Mutating a minibinder against a NUDIX hydrolase

The starting design is a 70-residue minibinder that sits against exposed strands and a neighboring helix of a NUDIX hydrolase from Thermoanaerobacteraceae. Nothing here is measured in a laboratory: structures and outcomes alike are computed.

Target sequence: MKQIIVGVGGIVIKDSKILLVRHTYGQFKGKWIIPGGHIEAGENIDDAVLREIKEETSIEARVKNIISIRSILLPDGNSEIYIVFLLDYVSGIPTPDGIENDAADFFDIDKVIYDENVVYLSRYLIKKGIDAQL

Starting binder sequence: MKKRKVIIKISKEFKEPLLDALKEIFGDDVEVKDDGDFVSFIIETPDEVFNKLKDFDGPSEFLKKLEEEE

A model of the two together, with the target as the first chain:
């Protein structure tokens, strides 16, 4: 019997901009998405999101709040519980991992929520996270 | 009816917001274990509950509406 997959995503805010990565693979190849990934065995989810952000973008961040918990059906038919955090930027220059992501950068929030090159769920979660902050 | 088990662990400072959210979603199927600086949430619930969460979020219909509206 398979366990449910636990995934995390992070909305990192710096000076009214949002950190995004561009995927090189899968159904979102060539699209921008909030950084994230699956937890490792025994890992707490707030550490997992910081680890994934650092691995994918070289950005150091600090967890501020939890803004979303949802179920996602993955392309392979497995289910994932996806937990999204709102985070503050601490340090670093966005640098993609060069494997799963070929670009990483901060974008103006006002442009991101209208950009079809940004994955819909990421646009929705970014708007939700900004609304919760205000 | 088969139940699935998932364990979500988080730093204790985020216990209350995560507990509130998980209880809203899973009700009494959430067990909480304090473990020093961490809290573990143990969720045992039927597969149907996990699948209904995806349906409640309305993934395909909501996505279509947003893409069509600009």
């Amino acid at each position: 019997m398979k366990q449910i997959i636990v995934g995390v995503g992070g909305i990192v805010i710096k000076d009214s901009k949002i950190l995004l990565v561009r995927h090189t693979y899968g159904q979102f190849k060539g699209k921008w998405i909030i950084p994230g990934g699956h937890i490792e065995a025994g890992e707490n989810i707030d550490d997992a999101v910081l680890r994934e952000i650092k691995e994918e973008t070289s950005i150091e961040a600090r967890v501020k709040n939890i803004i979303s918990i949802r179920s996602i059906l993955l392309p392979d038919g497995n289910s994932e519980i996806y937990i999204v955090f709102l985070l503050d930027y601490v340090s670093g220059i966005p640098t993609p991992d060069g494997i799963e992501n070929d670009a990483a950068d901060f974008f103006d929030i006002d442009k991101v929520i209208y950009d079809e090159n940004v994955v819909y769920l990421s646009r929705y979660l970014i708007k939700k996270g900004i609304d919760a902050q205000l | 009816m088969k139940k699935r088990k998932v364990i979500i662990k988080i730093s204790k400072e985020f216990k209350e917001p995560l507990l509130d959210a998980l209880k809203e979603i899973f009700g009494d199927d959430v067990e909480v274990k304090d473990d020093g600086d961490f809290v573990s949430f143990i969720i045992e619930t039927p597969d149907e509950v996990f699948n209904k969460l995806k349906d409640f979020d309305g993934p395909s219909e909501f996505l279509k509406k947003l893409e069509e509206e600009e």

Along the binder's first strand, Arg4 and Val6 rest on target Ile4, Ile8 and Ile10 meet target Ile45, and Ser11 hydrogen-bonds to target Asp46. Binder Phe14, Leu18 and Phe50 cover target Val63, Ile66 and Ile81 respectively, and binder Asp57 forms a salt bridge with target Arg70. Each round mutates the binder, starting from the best design so far, and is judged against that design.

Round 1. Problem: Val6 touches target Ile4, while Lys9 lies against target Asn44 and shares a backbone hydrogen bond with target Ile45. What happens with tyrosine in place of Val6 and leucine in place of Lys9? Solution: Predicted affinity is far lower. The variant cannot be placed reliably on the target. Disturbing this contact-rich strand is a plausible cause, but neither mutation can be singled out.

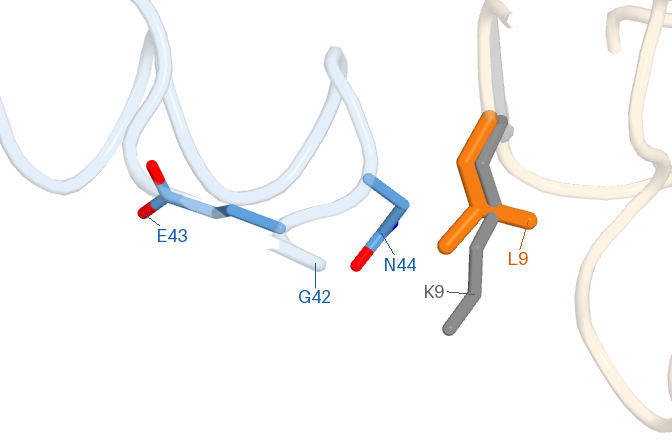
Leucine in place of Lys9, overlaid on the earlier pose, with the old side chain gray, the new one orange, and target Gly42, Glu43 and Asn44 blue. Here and below, any dashes link polar atoms that lie close in one sampled model; the text follows the consensus of the predictions, so the two can differ.

Round 2. Problem: Ile25, in the first helix, only grazes target Ile69. How does leucine in place of Ile25 fare? Solution: The mutation is predicted to be neutral and is not kept. Leucine settles more fully against target Ile69, apparently with too little gain to matter.

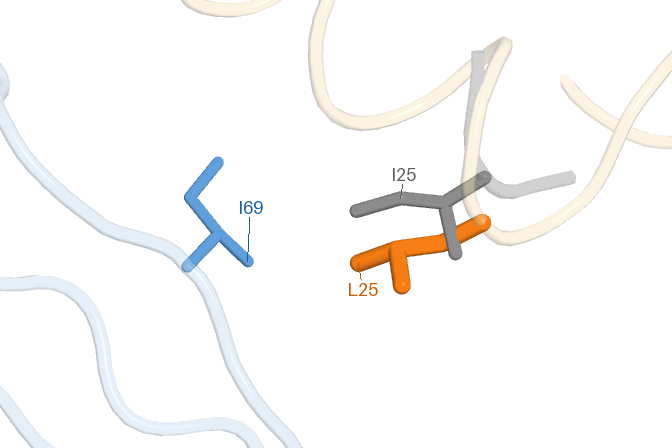
Leucine in place of Ile25, beside target Ile69.

Round 3. Problem: Neither Lys5 in the first strand nor Phe62 in a loop keeps a steady hold on the target. What comes of threonine in place of Lys5 and valine in place of Phe62? Solution: Computed binding is about the same, and the starting design stays. Neither new residue engages the target, which may explain this, although binder Phe50 loses its backbone hydrogen bond to target Ser71.

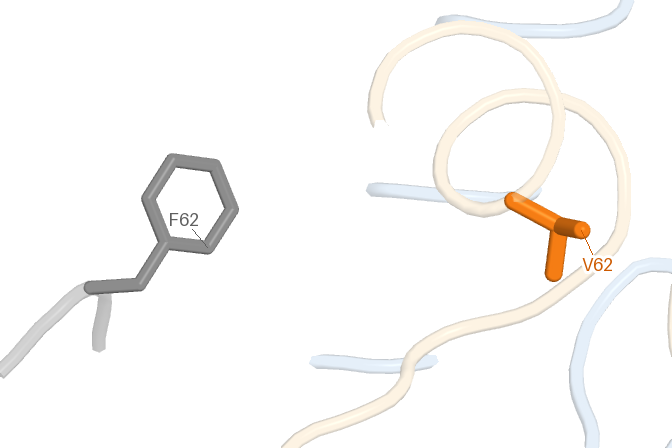
Valine in place of Phe62, with the old binder overlaid on the new pose and no target residue near enough to draw.

Round 4. Problem: Asp57, in the fourth strand, pairs its charge with target Arg70. What does phenylalanine in place of Asp57 do? Solution: The variant is expected to be a stronger binder, and Phe57 is carried forward. The ring lies against target Lys128 and the pose shifts. Binder Ile8 and Phe26 reach target Ile81, while Ile8 leaves target Ile83 and binder Leu53 leaves target Ser71. Nonpolar packing, including along the lysine's carbon chain, probably outweighs the salt bridge.

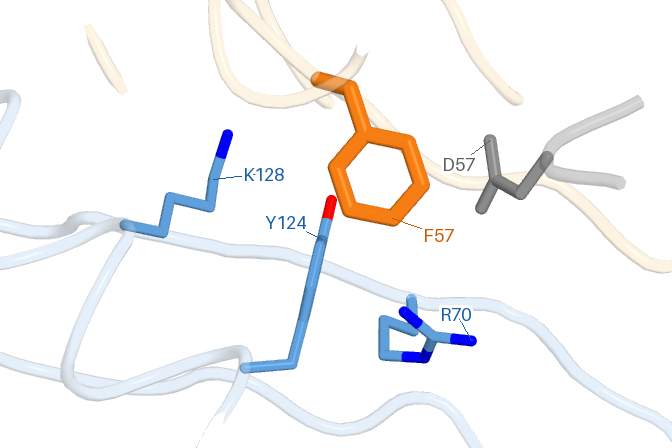
Phenylalanine in place of Asp57, with the old binder overlaid on the new pose, near target Arg70, Tyr124 and Lys128.

Round 5. Problem: Asp47, in the second helix, just brushes target Lys2. Does glutamate in place of Asp47 matter? Solution: Computed binding goes up, and Glu47 is kept. It rests on target Met1, as binder Arg4 and Asn51 now do, and Asn51 gains a backbone hydrogen bond with target Leu73. Since the charge is unchanged, the extra methylene likely supplies the reach to engage the target's N-terminus.

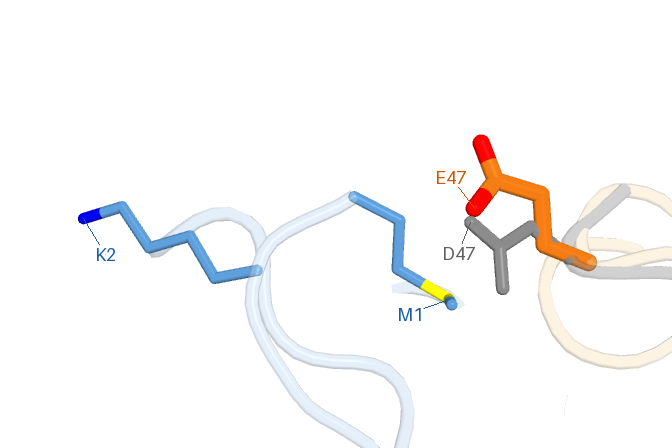
Glutamate in place of Asp47, with target Met1 and Lys2.

Round 6. Problem: Ile25 now sits against target Ile69, and the loop residue Asp35 has no lasting target contact. What follows from leucine in place of Ile25 together with glutamate in place of Asp35? Solution: Predicted affinity is higher, and both mutations are carried forward. Leu25 still meets target Ile69, Glu35 finds no steady partner, and binder Lys9 loses a hydrogen bond to the backbone of target Gly42. These contacts do not explain the gain. Leucine alone is neutral in round 2, but in a different background, so neither mutation can take the credit.

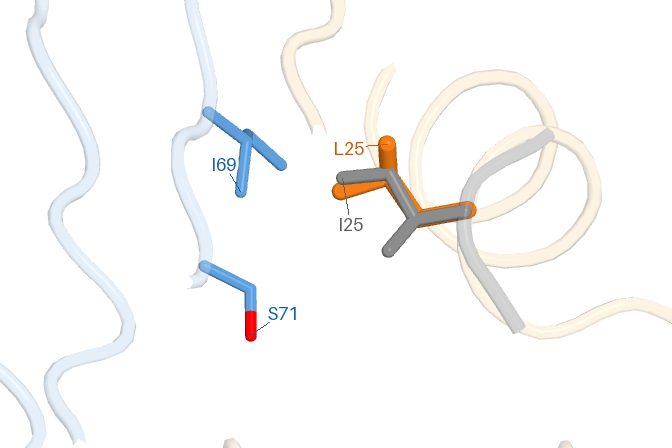
Leucine in place of Ile25, with target Ile69 and Ser71.

Round 7. Problem: The helix residues Phe26 and Phe50 both press on target Ile81, and Phe50 also contacts target Ile4 and Ser71. How does the design respond to histidine in place of Phe26 and tryptophan in place of Phe50? Solution: It is expected to be a much weaker binder. No dependable pose emerges. A more polar ring, a bulkier ring, or both may fit this hydrophobic patch poorly.

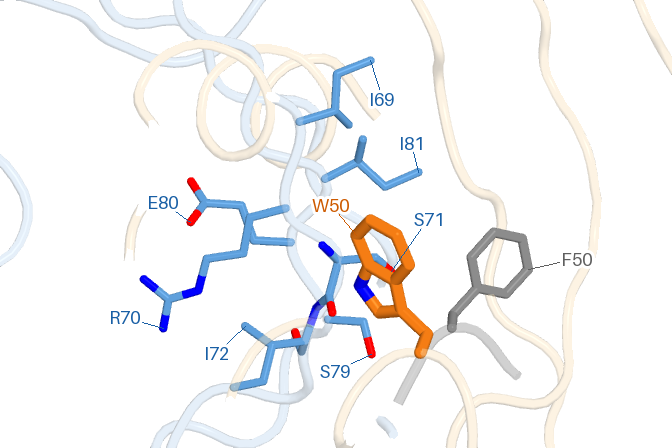
Tryptophan in place of Phe50, overlaid on the earlier pose, among target residues including Ser71, Ile72 and Ile81.

Round 8. Problem: Lys65, in the terminal loop, makes no consistent target contact. What is the effect of leucine in place of Lys65? Solution: The mutation is predicted to be deleterious. Leucine finds target Ile13 and Leu86, but binder Arg4 and Glu47 both let go of target Met1. The new hydrophobic contact seems to cost more elsewhere than it earns.

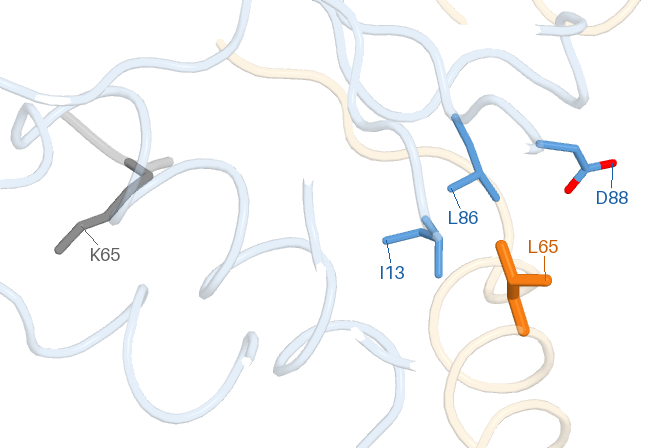
Leucine in place of Lys65, with the old binder overlaid on the new pose, near target Ile13, Leu86 and Asp88.

Round 9. Problem: The loop residue Lys52 skims target Ser71 and Ile72. Where does histidine in place of Lys52 rank? Solution: It is inferior by the score. Histidine only skims target Ser71, and the pose shifts. Binder Leu53 moves from target Ile72 to Ser71, while binder Ala21 and Glu47 lose target Ile69 and Met1 respectively. The cost probably lies in this wider rearrangement.

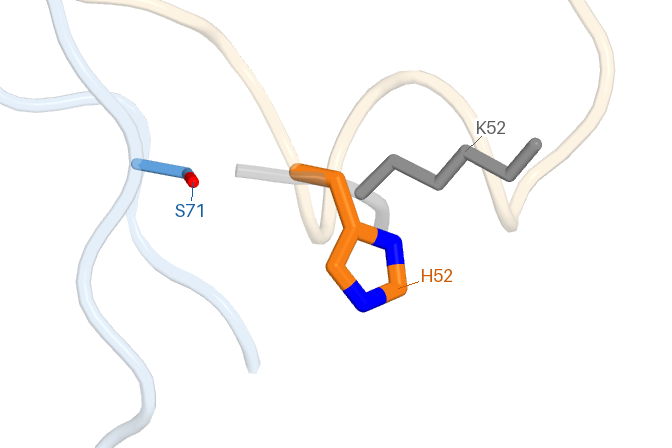
Histidine in place of Lys52, beside target Ser71.

Round 10. Problem: Binder Val6 touches target Ile4, and Lys54 in the fourth strand holds target Ser71 through packing and a backbone hydrogen bond. What about methionine in place of Val6 and threonine in place of Lys54? Solution: Computed binding goes down. Methionine spans target Ile4, Val6 and Ile81, but threonine hardly reaches target Ser71. In the shifted pose, binder Ile8, Glu47 and Asn51 lose links to target Ile81, Met1 and Leu73 respectively. Methionine may crowd out Ile8, though either mutation could be responsible.

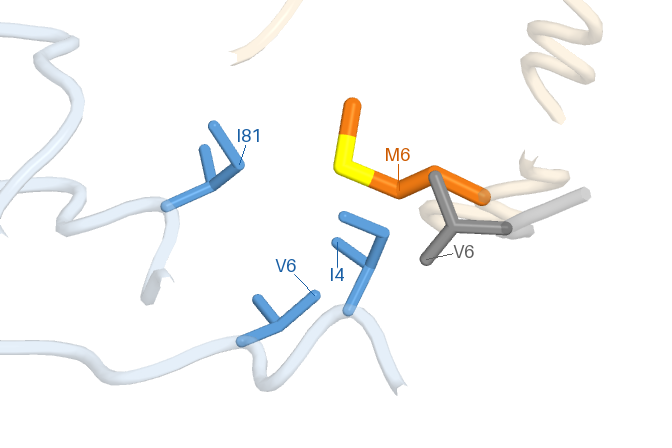
Methionine in place of binder Val6, with target Ile4, Val6 and Ile81.

Round 11. Problem: Ala21, in the first helix, leans on target Ile69. What results from glycine in place of Ala21? Solution: Predicted affinity is essentially unchanged, and alanine stays. Glycine scarcely meets target Ile69, but binder Pro17, Leu18 and Phe56 gain packing with target Ile66, Ile45 and Ile69 respectively, perhaps making up for the missing methyl group.

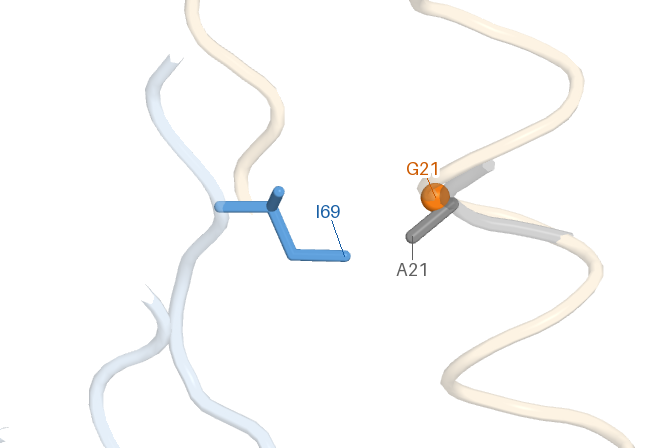
Glycine in place of Ala21, beside target Ile69.

Round 12. Problem: Phe56, in the fourth strand, shares a backbone hydrogen bond with target Ile69, and the loop residue Ser60 grazes target Lys128. How do tyrosine in place of Phe56 and glycine in place of Ser60 perform? Solution: The pair is level by the score and is not adopted. Tyrosine keeps the backbone bond, and glycine brushes target Gln133. Binder Glu61 gains a hydrogen bond to target Asn65, and binder Phe62 meets target Ile11 and Ile13, evidently for little net benefit.

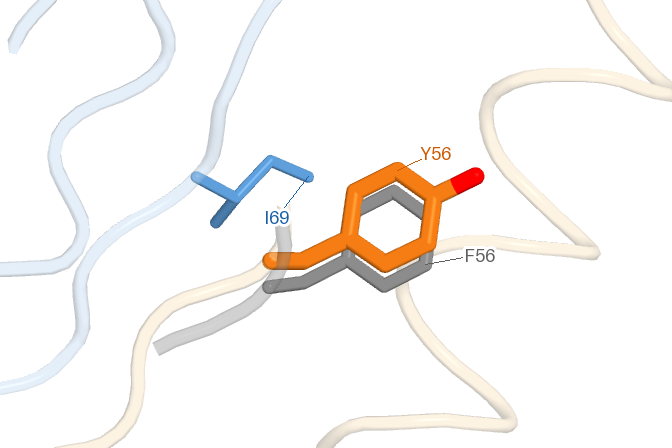
Tyrosine in place of Phe56, beside target Ile69.

Round 13. Problem: Glu68, near the binder's C-terminus, has no stable partner on the target. What happens with phenylalanine in place of Glu68? Solution: Computed binding goes down sharply. The variant has no trustworthy pose, so contacts cannot explain the loss. Trading a charge for a hydrophobic ring might favor competing arrangements of the tail.

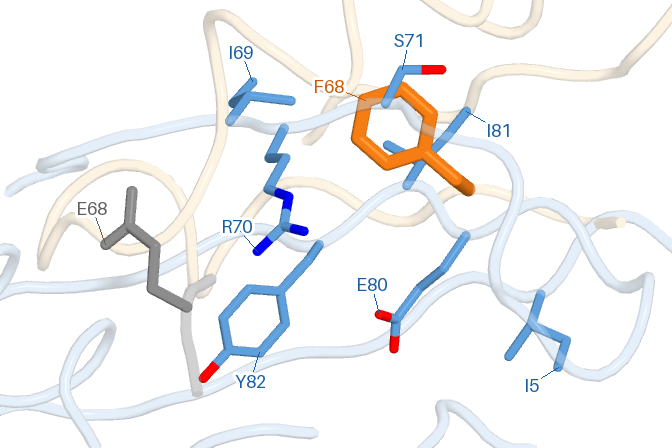
Phenylalanine in place of Glu68, overlaid on the earlier pose, with target residues including Arg70, Glu80 and Tyr82.

Round 14. Problem: Lys54 lies against target Ser71 and pairs with its backbone. What does tyrosine in place of Lys54 bring? Solution: It is predicted to be neutral, so lysine remains. The ring lies on target Arg70 and Ile72 in a shifted pose. Binder Phe50 and Lys52 gain backbone bonds with target Ile72 and Ser71, while binder positions 54 and 56 lose theirs. The trade appears roughly even.

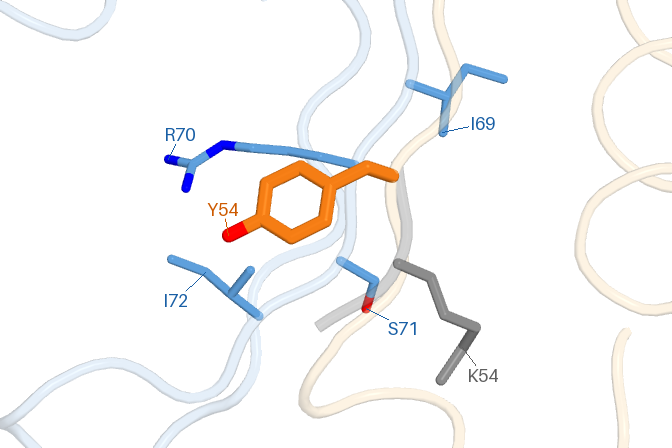
Tyrosine in place of Lys54, along target Ile69, Arg70, Ser71 and Ile72.

Round 15. Problem: Phe56 engages target Ile69 through its backbone. Does isoleucine in place of Phe56 make a difference? Solution: The variant is expected to be a weaker binder. The backbone bond survives, but binder Glu47 loses target Met1. Since tyrosine is tolerated in round 12, a flat ring may seat the binder better than a branched side chain, though the local contacts do not show why.

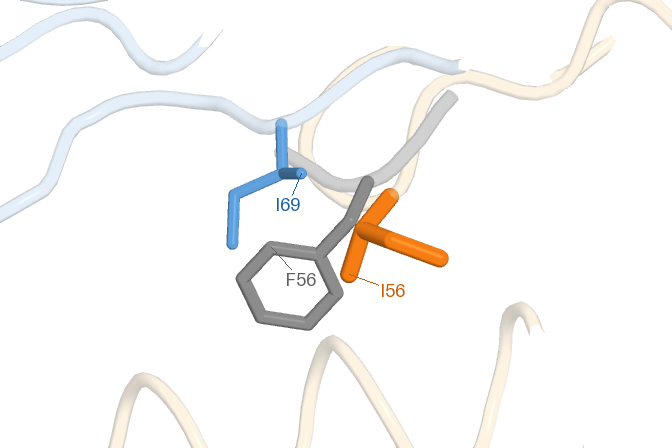
Isoleucine in place of Phe56, beside target Ile69.

Round 16. Problem: Phe38, in the third strand, covers target Asn44, and Phe56 pairs with target Ile69. What comes of histidine in place of Phe38 and glycine in place of Phe56? Solution: Predicted affinity is lower. Histidine hardly reaches target Asn44, while glycine keeps the backbone bond. Binder Asp55 gains polar links to target Ser68 and Lys128, but backbone bonds to target Ile67 and Leu73 disappear, and binder Phe57 leaves target Tyr124. Flexible glycine may loosen the strand, although its effect is not isolated.

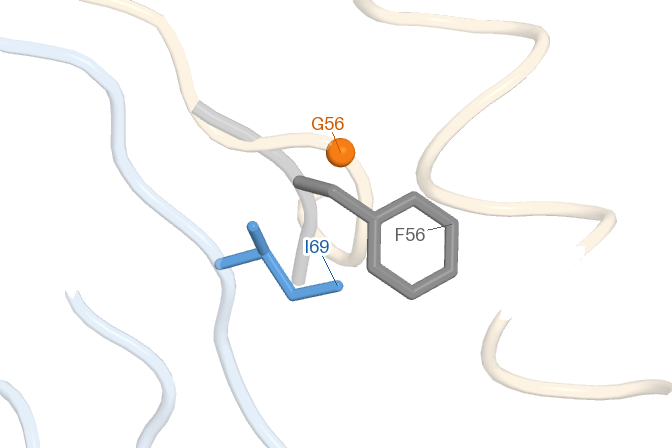
Glycine in place of Phe56, beside target Ile69.

Round 17. Problem: Binder Val6 rests on target Ile4, and Lys65 has no steady target partner. How do phenylalanine in place of Val6 and tyrosine in place of Lys65 fare? Solution: Together they are predicted to be strongly deleterious. Phenylalanine meets target Ile4 and Ile81, while tyrosine stays unengaged. The pose shifts, parting binder Ile8 from target Ile81 and binder Ala21 from target Ile69, and breaking the backbone bond to target Leu73. Like methionine earlier, the ring may take space that Ile8 needs.

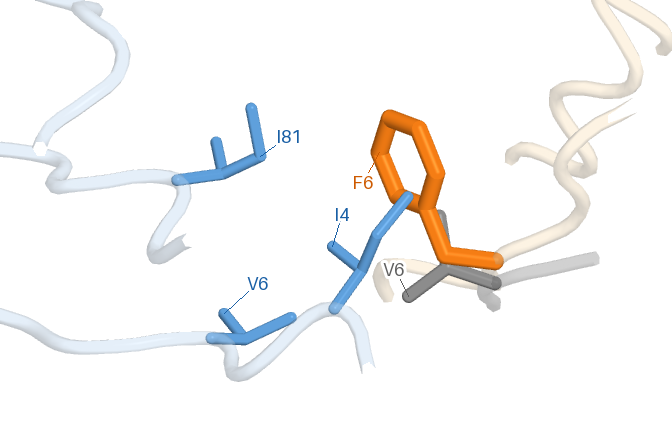
Phenylalanine in place of binder Val6, with target Ile4, Val6 and Ile81.

Round 18. Problem: Given that Lys65 holds nothing steadily on the target, what does tyrosine in place of Lys65 do alone? Solution: Computed binding goes down. Tyrosine again finds no lasting contact, yet the pose shifts: binder Arg4 and Glu47 lose their packing with target Met1, and binder Glu47 and Asn51 turn to target Lys2. The drop is smaller than in round 17, suggesting that Phe6 adds its own penalty there.

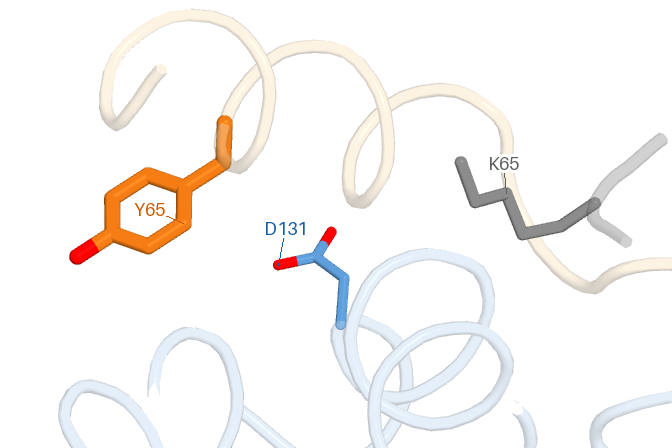
Tyrosine in place of Lys65, with the old binder overlaid on the new pose, near target Asp131.

The best design overall is that of round 6, which carries Leu25, Glu35, Glu47 and Phe57. It is far superior to the start by the score, and its interface is predicted with confidence.

Final binder sequence: MKKRKVIIKISKEFKEPLLDALKELFGDDVEVKDEGDFVSFIIETPEEVFNKLKDFFGPSEFLKKLEEEE

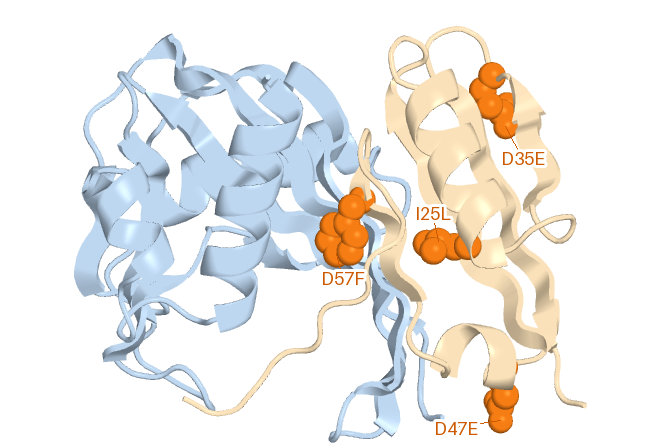
The whole final complex, with the target pale blue, the binder pale orange and the side chains that differ from the start as orange spheres.

The predictions favor a binder that pairs its backbone with the target's Ile67 to Leu73 strand, through positions 51, 54, 56 and 58, and covers the nearby isoleucines with nonpolar side chains. Compact Val6 suits target Ile4, Ile8 and Ile10 cover target Ile45, Leu25 meets target Ile69, and Phe26 and Phe50 meet target Ile81, while Ser11 supplies hydrogen bonds to target Asp46. They also favor phenylalanine at 57 against target Tyr124 and Lys128, glutamate at 47 reaching target Met1, and probably an aromatic ring at 56. Binder positions 21 and 54 tolerate glycine and tyrosine respectively. The predictions disfavor larger side chains at 6, histidine at 52, histidine at 26 combined with tryptophan at 50, and hydrophobic or aromatic replacements for the charged tail residues at 65 and 68.